Designing a minibinder against a phage XkdN-like protein

How can a small protein grip a surface that mixes an open strand edge, a partly hydrophobic helix and scattered acidic side chains? This site on a phage XkdN-like protein from Veillonella calls for backbone hydrogen bonding, close packing and charge matching all at once. Every structure and binding outcome here is a computational prediction, not an assay result.

Target sequence: MSISINELIAKREEINARKAQKLTIETSIGEVVAKKPTASIMAEALGLESNNDQYVVYNCIIEPNLKDKELQQAYECVEPMDIVDKVFDVGEVKAVSTVLIESVGAGKKLNHAIIGEAKK

Starting binder: SEIRARMVLFEDADGERYVAIASSDGDGITVYVFDNDTGEQLVGIDPSEDVSDYVDPDDPELIALLEAKIDEALELLAQ

Co-folded model of the target and the binder:
């Protein structure tokens, strides 16, 4: 049976708290803090022709502040989002973005390991 | 800061670079391994371990579980 409107209103604080959860991710540069991607972030990332993972990482990491202009100047960024590939390796960007995307249910969790075709 | 993820970079004897990441949420611990130079997913392990009792993302037991799952994924890659 579906949830009533009144029950959904009563769940408002719980739902908002879940969406406001943060992630603590240990990376090569140390511990970073990220927020869950918003629906707007996901929609824009999906619309990009390239660098979808970089877009998610750039907009979701809140500590350290990747948007800091002095940081971007120190790494010789041409555009602000360049900082992501300057700081992280290709696989690190993919790993971080994957965790972020899955935190909002967009990536779907695997039901069992897929190992045979990925083996070297 | 209710979700904890741990990333480990690894280089094998042939110089191949990998990144492993384990993440805990309400459904368990999920682990992936990617090629660090291409971003290709090489290993994915279904959520496991009941982590619902770990409220503190810095809990040493949770971190140890994340590390153990990463080791498991790296052993599968090496097979």
């Amino acid at each position: 049976m579906s949830i009533s409107i009144n029950e959904l209103i009563a769940k408002r604080e719980e739902i908002n708290a879940r969406k406001a959860q943060k992630l603590t991710i240990e990376t090569s540069i140390g511990e970073v803090v990220a927020k869950k991607p918003t629906a707007s972030i996901m929609a824009e990332a999906l619309g990009l022709e390239s660098n979808n993972d970089q877009y998610v990482v750039y907009n979701c990491i809140i500590e350290p502040n990747l948007k800091d202009k002095e940081l971007q100047q120190a790494y010789e960024c041409v555009e602000p989002m360049d900082i992501v590939d300057k700081v992280f390796d290709v696989g690190e960007v993919k790993a971080v973005s994957t965790v972020l995307i899955e935190s909002v249910g967009a990536g779907k969790k695997l039901n069992h390991a897929i190992i045979g075709e990925a083996k070297k | 800061s209710e979700i904890r993820a741990r990333m480990v970079l690894f280089e094998d004897a042939d110089g191949e670079r990998y990144v492993a990441i384990a993440s805990s949420d309400g459904d368990g611990i999920t682990v992936y391994v990617f090629d660090n130079d291409t971003g290709e997913q090489l290993v994915g392990i279904d959520p496991s371990e009941d982590v619902s009792d770990y409220v503190d993302p810095d809990d040493p037991e949770l971190i140890a579980l994340l590390e153990a799952k990463i080791d498991e994924a790296l052993e599968l890659l090496a097979q």

In the 79-residue starting binder, the first strand pairs with the target backbone from K22 to E26. The second and third strands cover the target helix from G91 to E102, and a loop reaches target D89. Each candidate is built from, and compared with, the parent sequence, meaning the best design so far.

1. With R to T at position 4 and V to R at position 19, is the candidate predicted to bind more tightly? No, about as tightly, so the parent sequence stays. Binder T4 gives up arginine's salt bridges to target E26 and E31, while binder R19 forms new ones to target D89 and E92. Binder M7, L9 and R17 also lose contacts, so gains and losses may cancel.

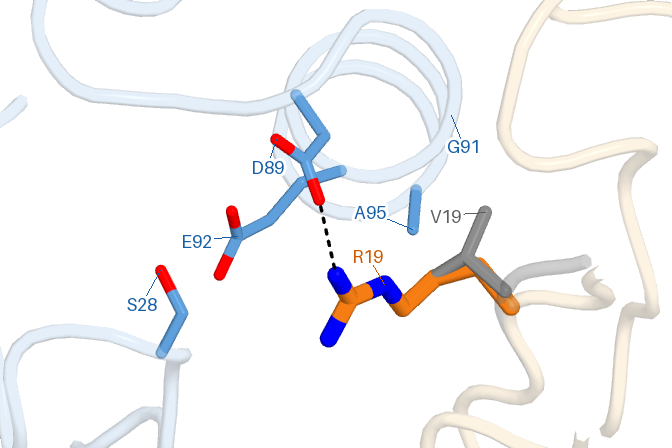
V to R at position 19 near target D89, G91 and E92, with the old side chain gray, the new one orange and target residues blue. Each close-up shows one of several predicted models, with close polar atoms joined by dashes; some don't hold up in repeat predictions, and the text doesn't count them.

2. Do E to L at position 16 and G to P at position 39 improve predicted binding? No, they bring a large regression. Position 16 makes no lasting contact either way. Binder P39 presses against target V90 and K94, which glycine only grazed, but the pose shifts and binder M7 loses its backbone bond to target E26. Rigid proline may suit this loop poorly.

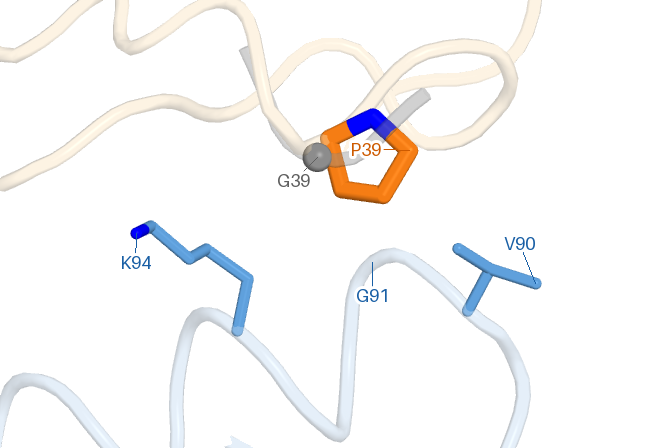
G to P at position 39 beside target V90, G91 and K94.

3. What is the net effect of E to D at position 2 and N to K at position 36? A predicted gain, and this candidate becomes the parent sequence. Binder D2 hydrogen-bonds to the backbone of target K22, which glutamate hardly reached. Binder K36 trades asparagine's side-chain hydrogen bonds for a salt bridge to target D89, while binder R17 loses its own. The backbone bond to target G91 survives. Either substitution could be responsible.

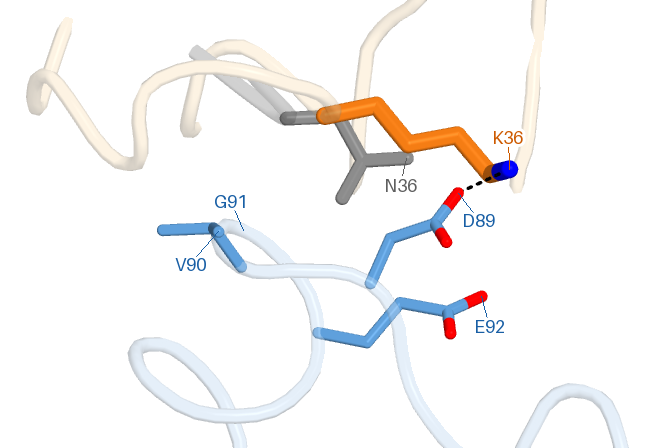
N to K at position 36 with target D89, G91 and E92.

4. Will A to V at position 5 and M to R at position 7 let the modelled binder engage more strongly? No, far less strongly. Binder V5 adds contact with target L23 and V99, and binder R7 forms a salt bridge to target E92. However, R7 lacks methionine's backbone bond to target E26, and the pose shifts. Larger side chains may disturb the strand pairing.

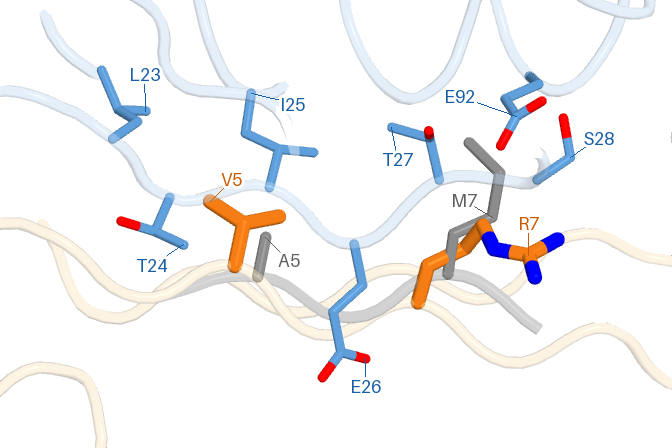
A to V at position 5 and M to R at position 7 near target L23, I25, E26 and E92.

5. Are S to N at position 1 and D to E at position 37 expected to enhance or reduce affinity? They are expected to reduce it. The backbone of binder residue 1 still bonds to target Q21, and residue 37 remains an acid close to target D89. These unchanged contacts leave the loss unexplained.

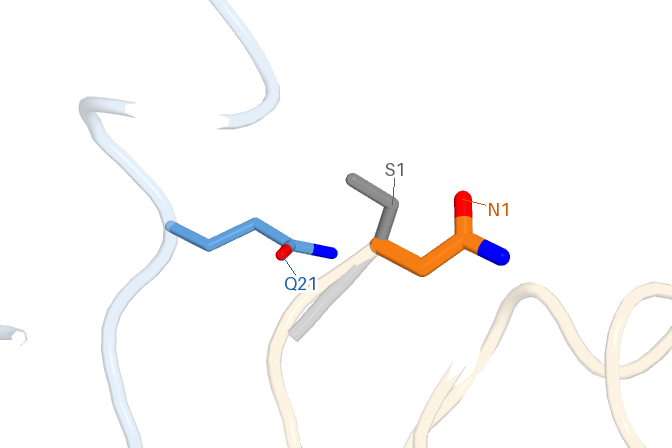
S to N at position 1 beside target Q21.

6. Given D to K at position 27 and L to A at position 76, does the candidate bind more tightly in the model? No, far less tightly. Binder D27 only brushed target K108, K27 holds no contact, and position 76 stays off the interface. The contacts say little, though shrinking a helix leucine could loosen the binder's own fold.

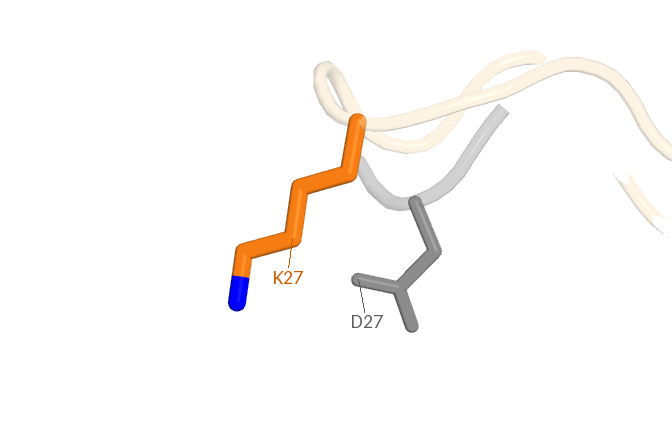
D to K at position 27, with the old binder laid onto the new pose and no target residue close enough to draw.

7. Do K to F at position 36 and L to V at position 77 represent an improvement? No, a large predicted regression. Binder F36 keeps the backbone bond to target G91 and lies against target D89, but an uncharged ring cannot form lysine's salt bridge. That is a plausible cause, although binder V77 also loses a faint contact with target K119.

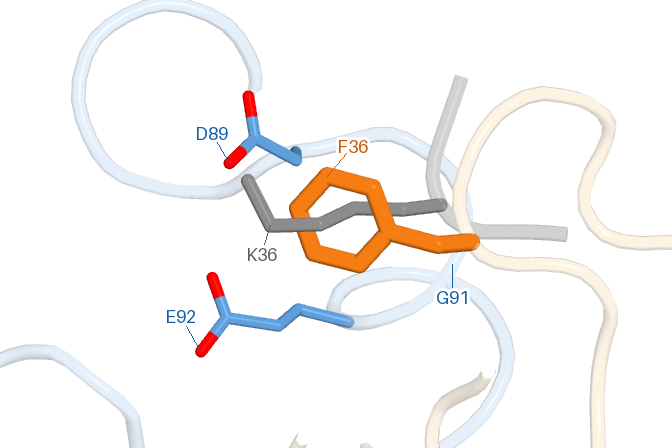
K to F at position 36 near target D89, G91 and E92.

8. What is the net effect of D to L at position 2 and M to F at position 7? A large predicted loss. The model cannot place this candidate reliably, so its contacts are uncertain. Leucine lacks the side-chain oxygens that binder D2 could offer the backbone of target K22, and a stiff ring may not fit where binder M7 lay against target T27 and E92.

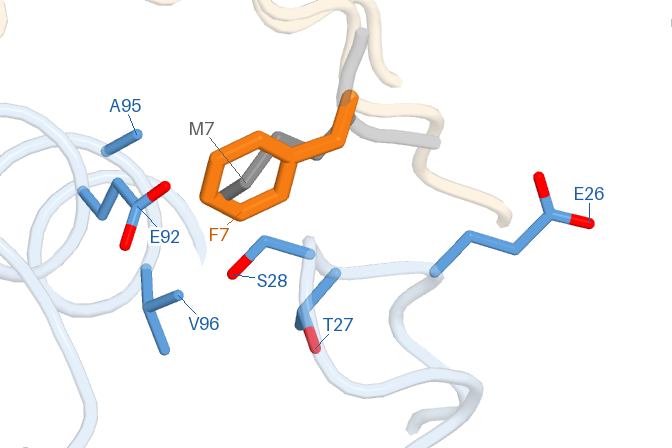
M to F at position 7 near target E26, T27 and E92.

9. Will R to K at position 4 and A to V at position 5 strengthen the predicted interaction? No, they weaken it. Binder K4 keeps the salt bridge to target E31 but loses the one to E26. Binder V5 again reaches target L23 and V99, yet loses its backbone bond to E26. Extra hydrophobic contact apparently does not repay the lost polar bonds.

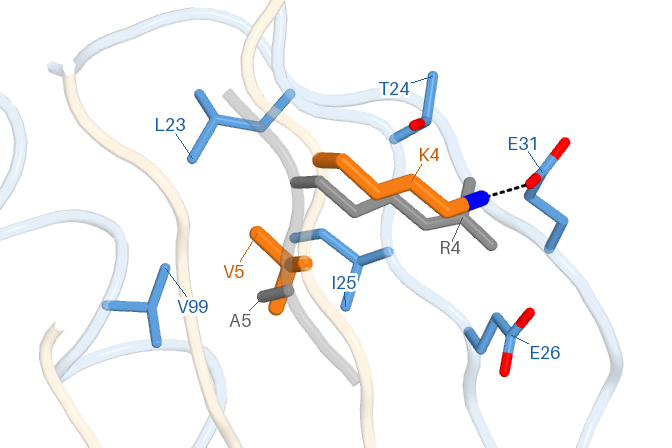
R to K at position 4 and A to V at position 5 near target L23, E26, E31 and V99.

10. Are Y to I at position 32 and L to H at position 77 expected to enhance or reduce affinity? To reduce it greatly. Binder Y32 lay across target T98 and E102 and, in this parent's model, hydrogen-bonded to target H112. The shorter, nonpolar I32 scarcely reaches the helix. Binder H77 makes no lasting contact, and binder R4 loses its salt bridges, so several causes are possible.

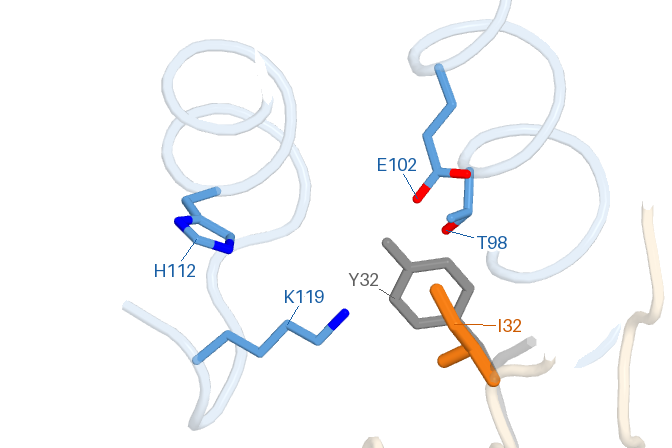
Y to I at position 32 near target T98, E102 and H112.

11. With D to E at position 25 and V to I at position 43, is binding predicted to be tighter? No, less tight. Binder D25 already sat near the like charge of target E102, and the longer E25 comes into contact with it, which may increase repulsion. Position 43 stays clear of the target.

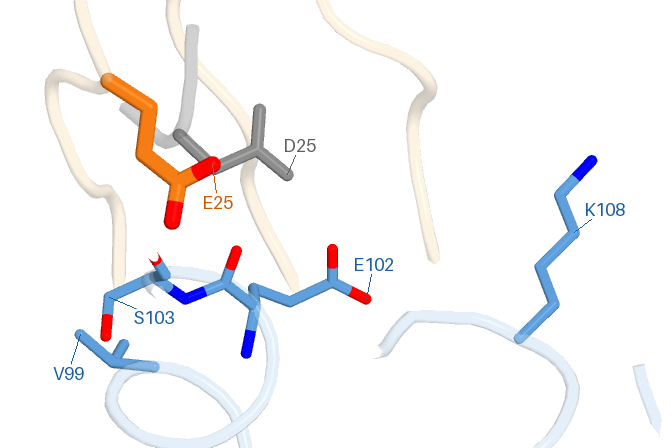
D to E at position 25 near target V99, E102 and K108.

12. Do A to G at position 5 and Q to N at position 79 improve modelled binding? No, this is a large regression. Binder G5 keeps the backbone bonds to target T24 and E26 but has no methyl group to meet target I25, and its flexibility may loosen the strand. Position 79 is off the interface. Since both valine candidates also lose ground, alanine may be the best-fitting size.

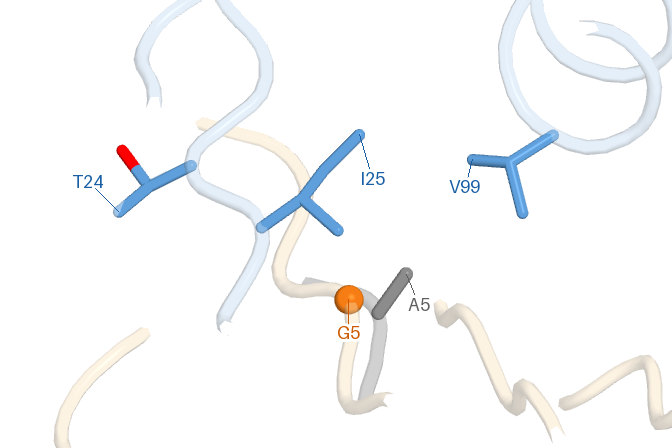
A to G at position 5 near target T24, I25 and V99.

13. What is the net effect of A to E at position 13 and D to A at position 71? A predicted gain, making this the new parent sequence. Neither position holds contact with the target, before or after. Binder R17 regains its salt bridge to target D89, but it did so in candidate 9 too. The benefit may be indirect, perhaps because alanine favors the binder's helix.

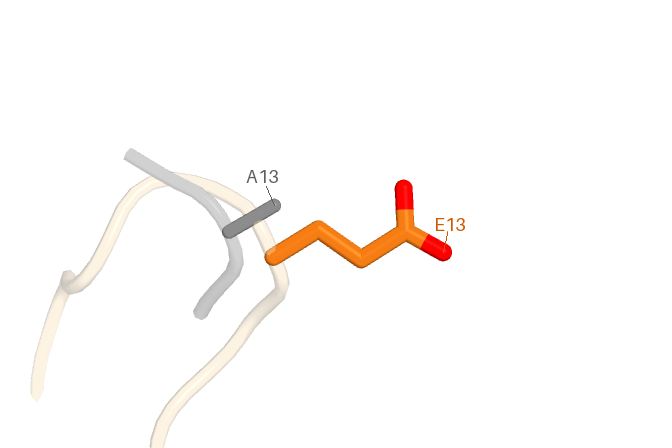
A to E at position 13, with no target residue close enough to draw.

14. Will R to Y at position 6 and D to E at position 46 let the binder engage more strongly? No, far less strongly, the model predicts. Binder Y6 still touches target E26 but lacks arginine's salt bridge to it, a likely cost beside an acid. Position 46 loses only a marginal contact with target N111.

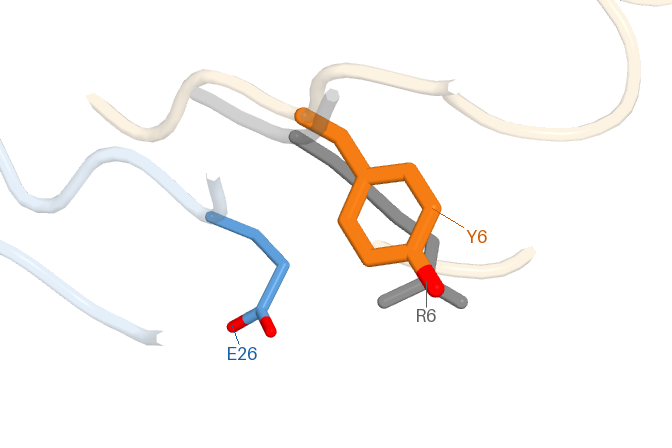
R to Y at position 6 beside target E26.

15. Are G to V at position 28 and Y to H at position 32 expected to enhance or reduce affinity? A large reduction is expected. Binder H32 retains tyrosine's contact with target T98 and hydrogen bond to target E102, while binder V28 merely grazes target H112. The contacts do not account for the drop.

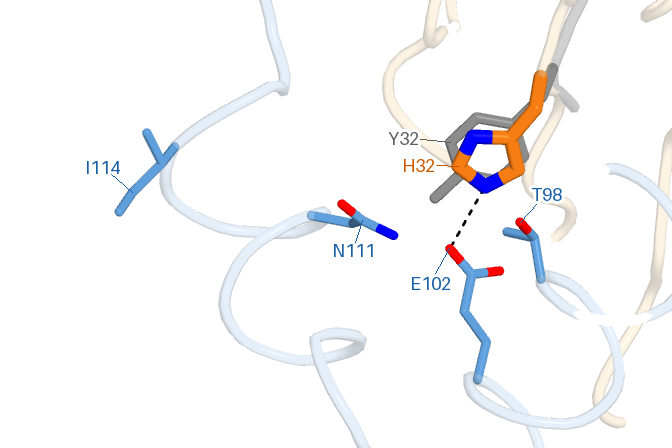
Y to H at position 32 near target T98, E102 and N111.

16. Carrying T to R at position 30 and K to R at position 69, is the candidate predicted to bind more tightly? No, far less tightly. Binder R30 forms a salt bridge to target E102, which threonine hardly met, and position 69 remains off the interface. The loss is unexplained, but a new charge pair evidently guarantees nothing.

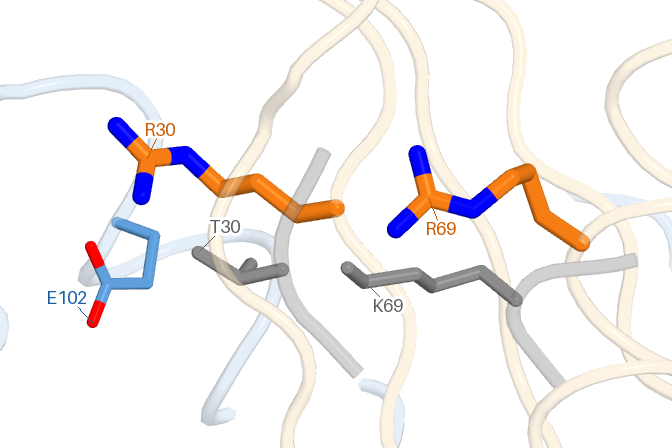
T to R at position 30 and K to R at position 69, with target E102.

17. Do S to K at position 24 and Y to H at position 32 improve predicted binding? No, the regression is large. Position 24 makes no lasting contact, and binder H32 again meets target T98 and E102. Binder L9 loses target S28, and binder R17 loses target D89. With every replacement of Y32 faring poorly, its larger ring may matter, though none is tested alone.

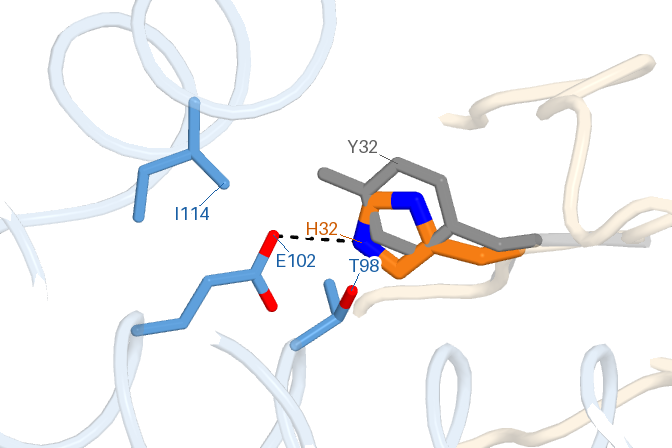
Y to H at position 32 near target T98, E102 and I114.

18. What is the net effect of D to H at position 35 and E to G at position 40? A large predicted loss. Binder H35 meets target A118, whereas aspartate only skimmed target G91, and binder G40 loses glutamate's slight contacts with target E117 and K119. These small changes explain little, though the loop carrying binder K36 may be unsettled.

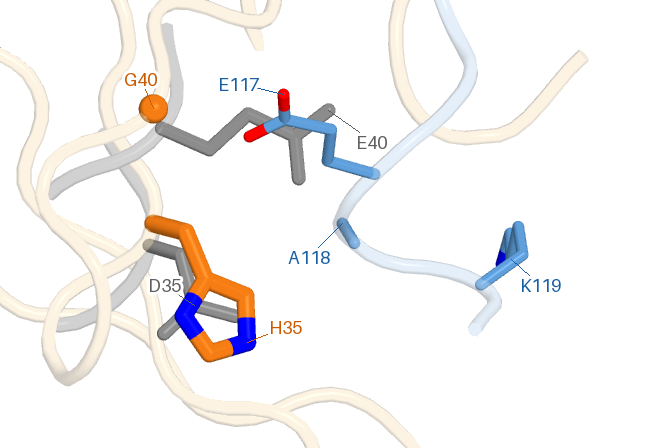
D to H at position 35 and E to G at position 40 near target E117, A118 and K119.

19. Will V to I at position 19 and D to E at position 37 let the modelled binder engage more strongly? No, far less strongly. Binder I19 touches target G91 and E92 as valine did, and binder E37 sits clear of target D89, grazing V90. Binder L9 and R17 lose their contacts. Bulk alone is an unlikely cause, since the candidate with R19 held level, whereas both with E37 decline.

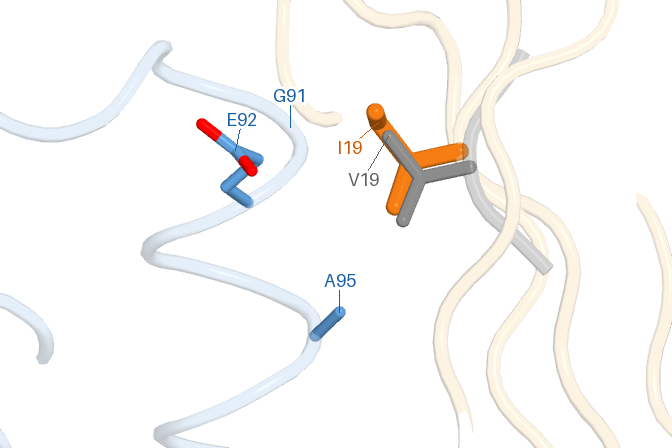
V to I at position 19 near target G91, E92 and A95.

The best design overall is candidate 13, with E to D at position 2, A to E at position 13, N to K at position 36 and D to A at position 71. It is predicted to bind far better than the starting binder, and its interface is modelled with confidence.

Final binder: SDIRARMVLFEDEDGERYVAIASSDGDGITVYVFDKDTGEQLVGIDPSEDVSDYVDPDDPELIALLEAKIAEALELLAQ

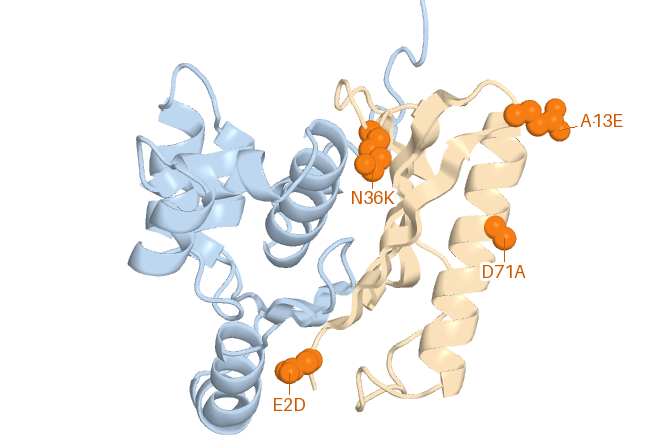
The final complex, with the target pale blue, the binder pale orange and side chains that differ from the start as orange spheres.

What does this target want? Substitutions come in pairs, so each preference is an inference. The predictions favor an intact backbone pairing of binder I3, A5 and M7 with target K22, T24 and E26, with small alanine at position 5 and flexible methionine at 7. They favor aspartate at position 2 for the target K22 backbone, arginines at 4 and 6 for the acidic target strand around E26 and E31, and lysine at 36 for target D89. Binder V19, I21 and F34 supply nonpolar cover for the target helix, and tyrosine is favored at 32, across target T98 and E102.

The predictions disfavor swapping those positive charges for aromatic rings, crowding the paired strand, and lengthening the acids at binder positions 25 and 37. Added contacts are a poor guide when they shift the pose, and positions away from the interface still appear to matter.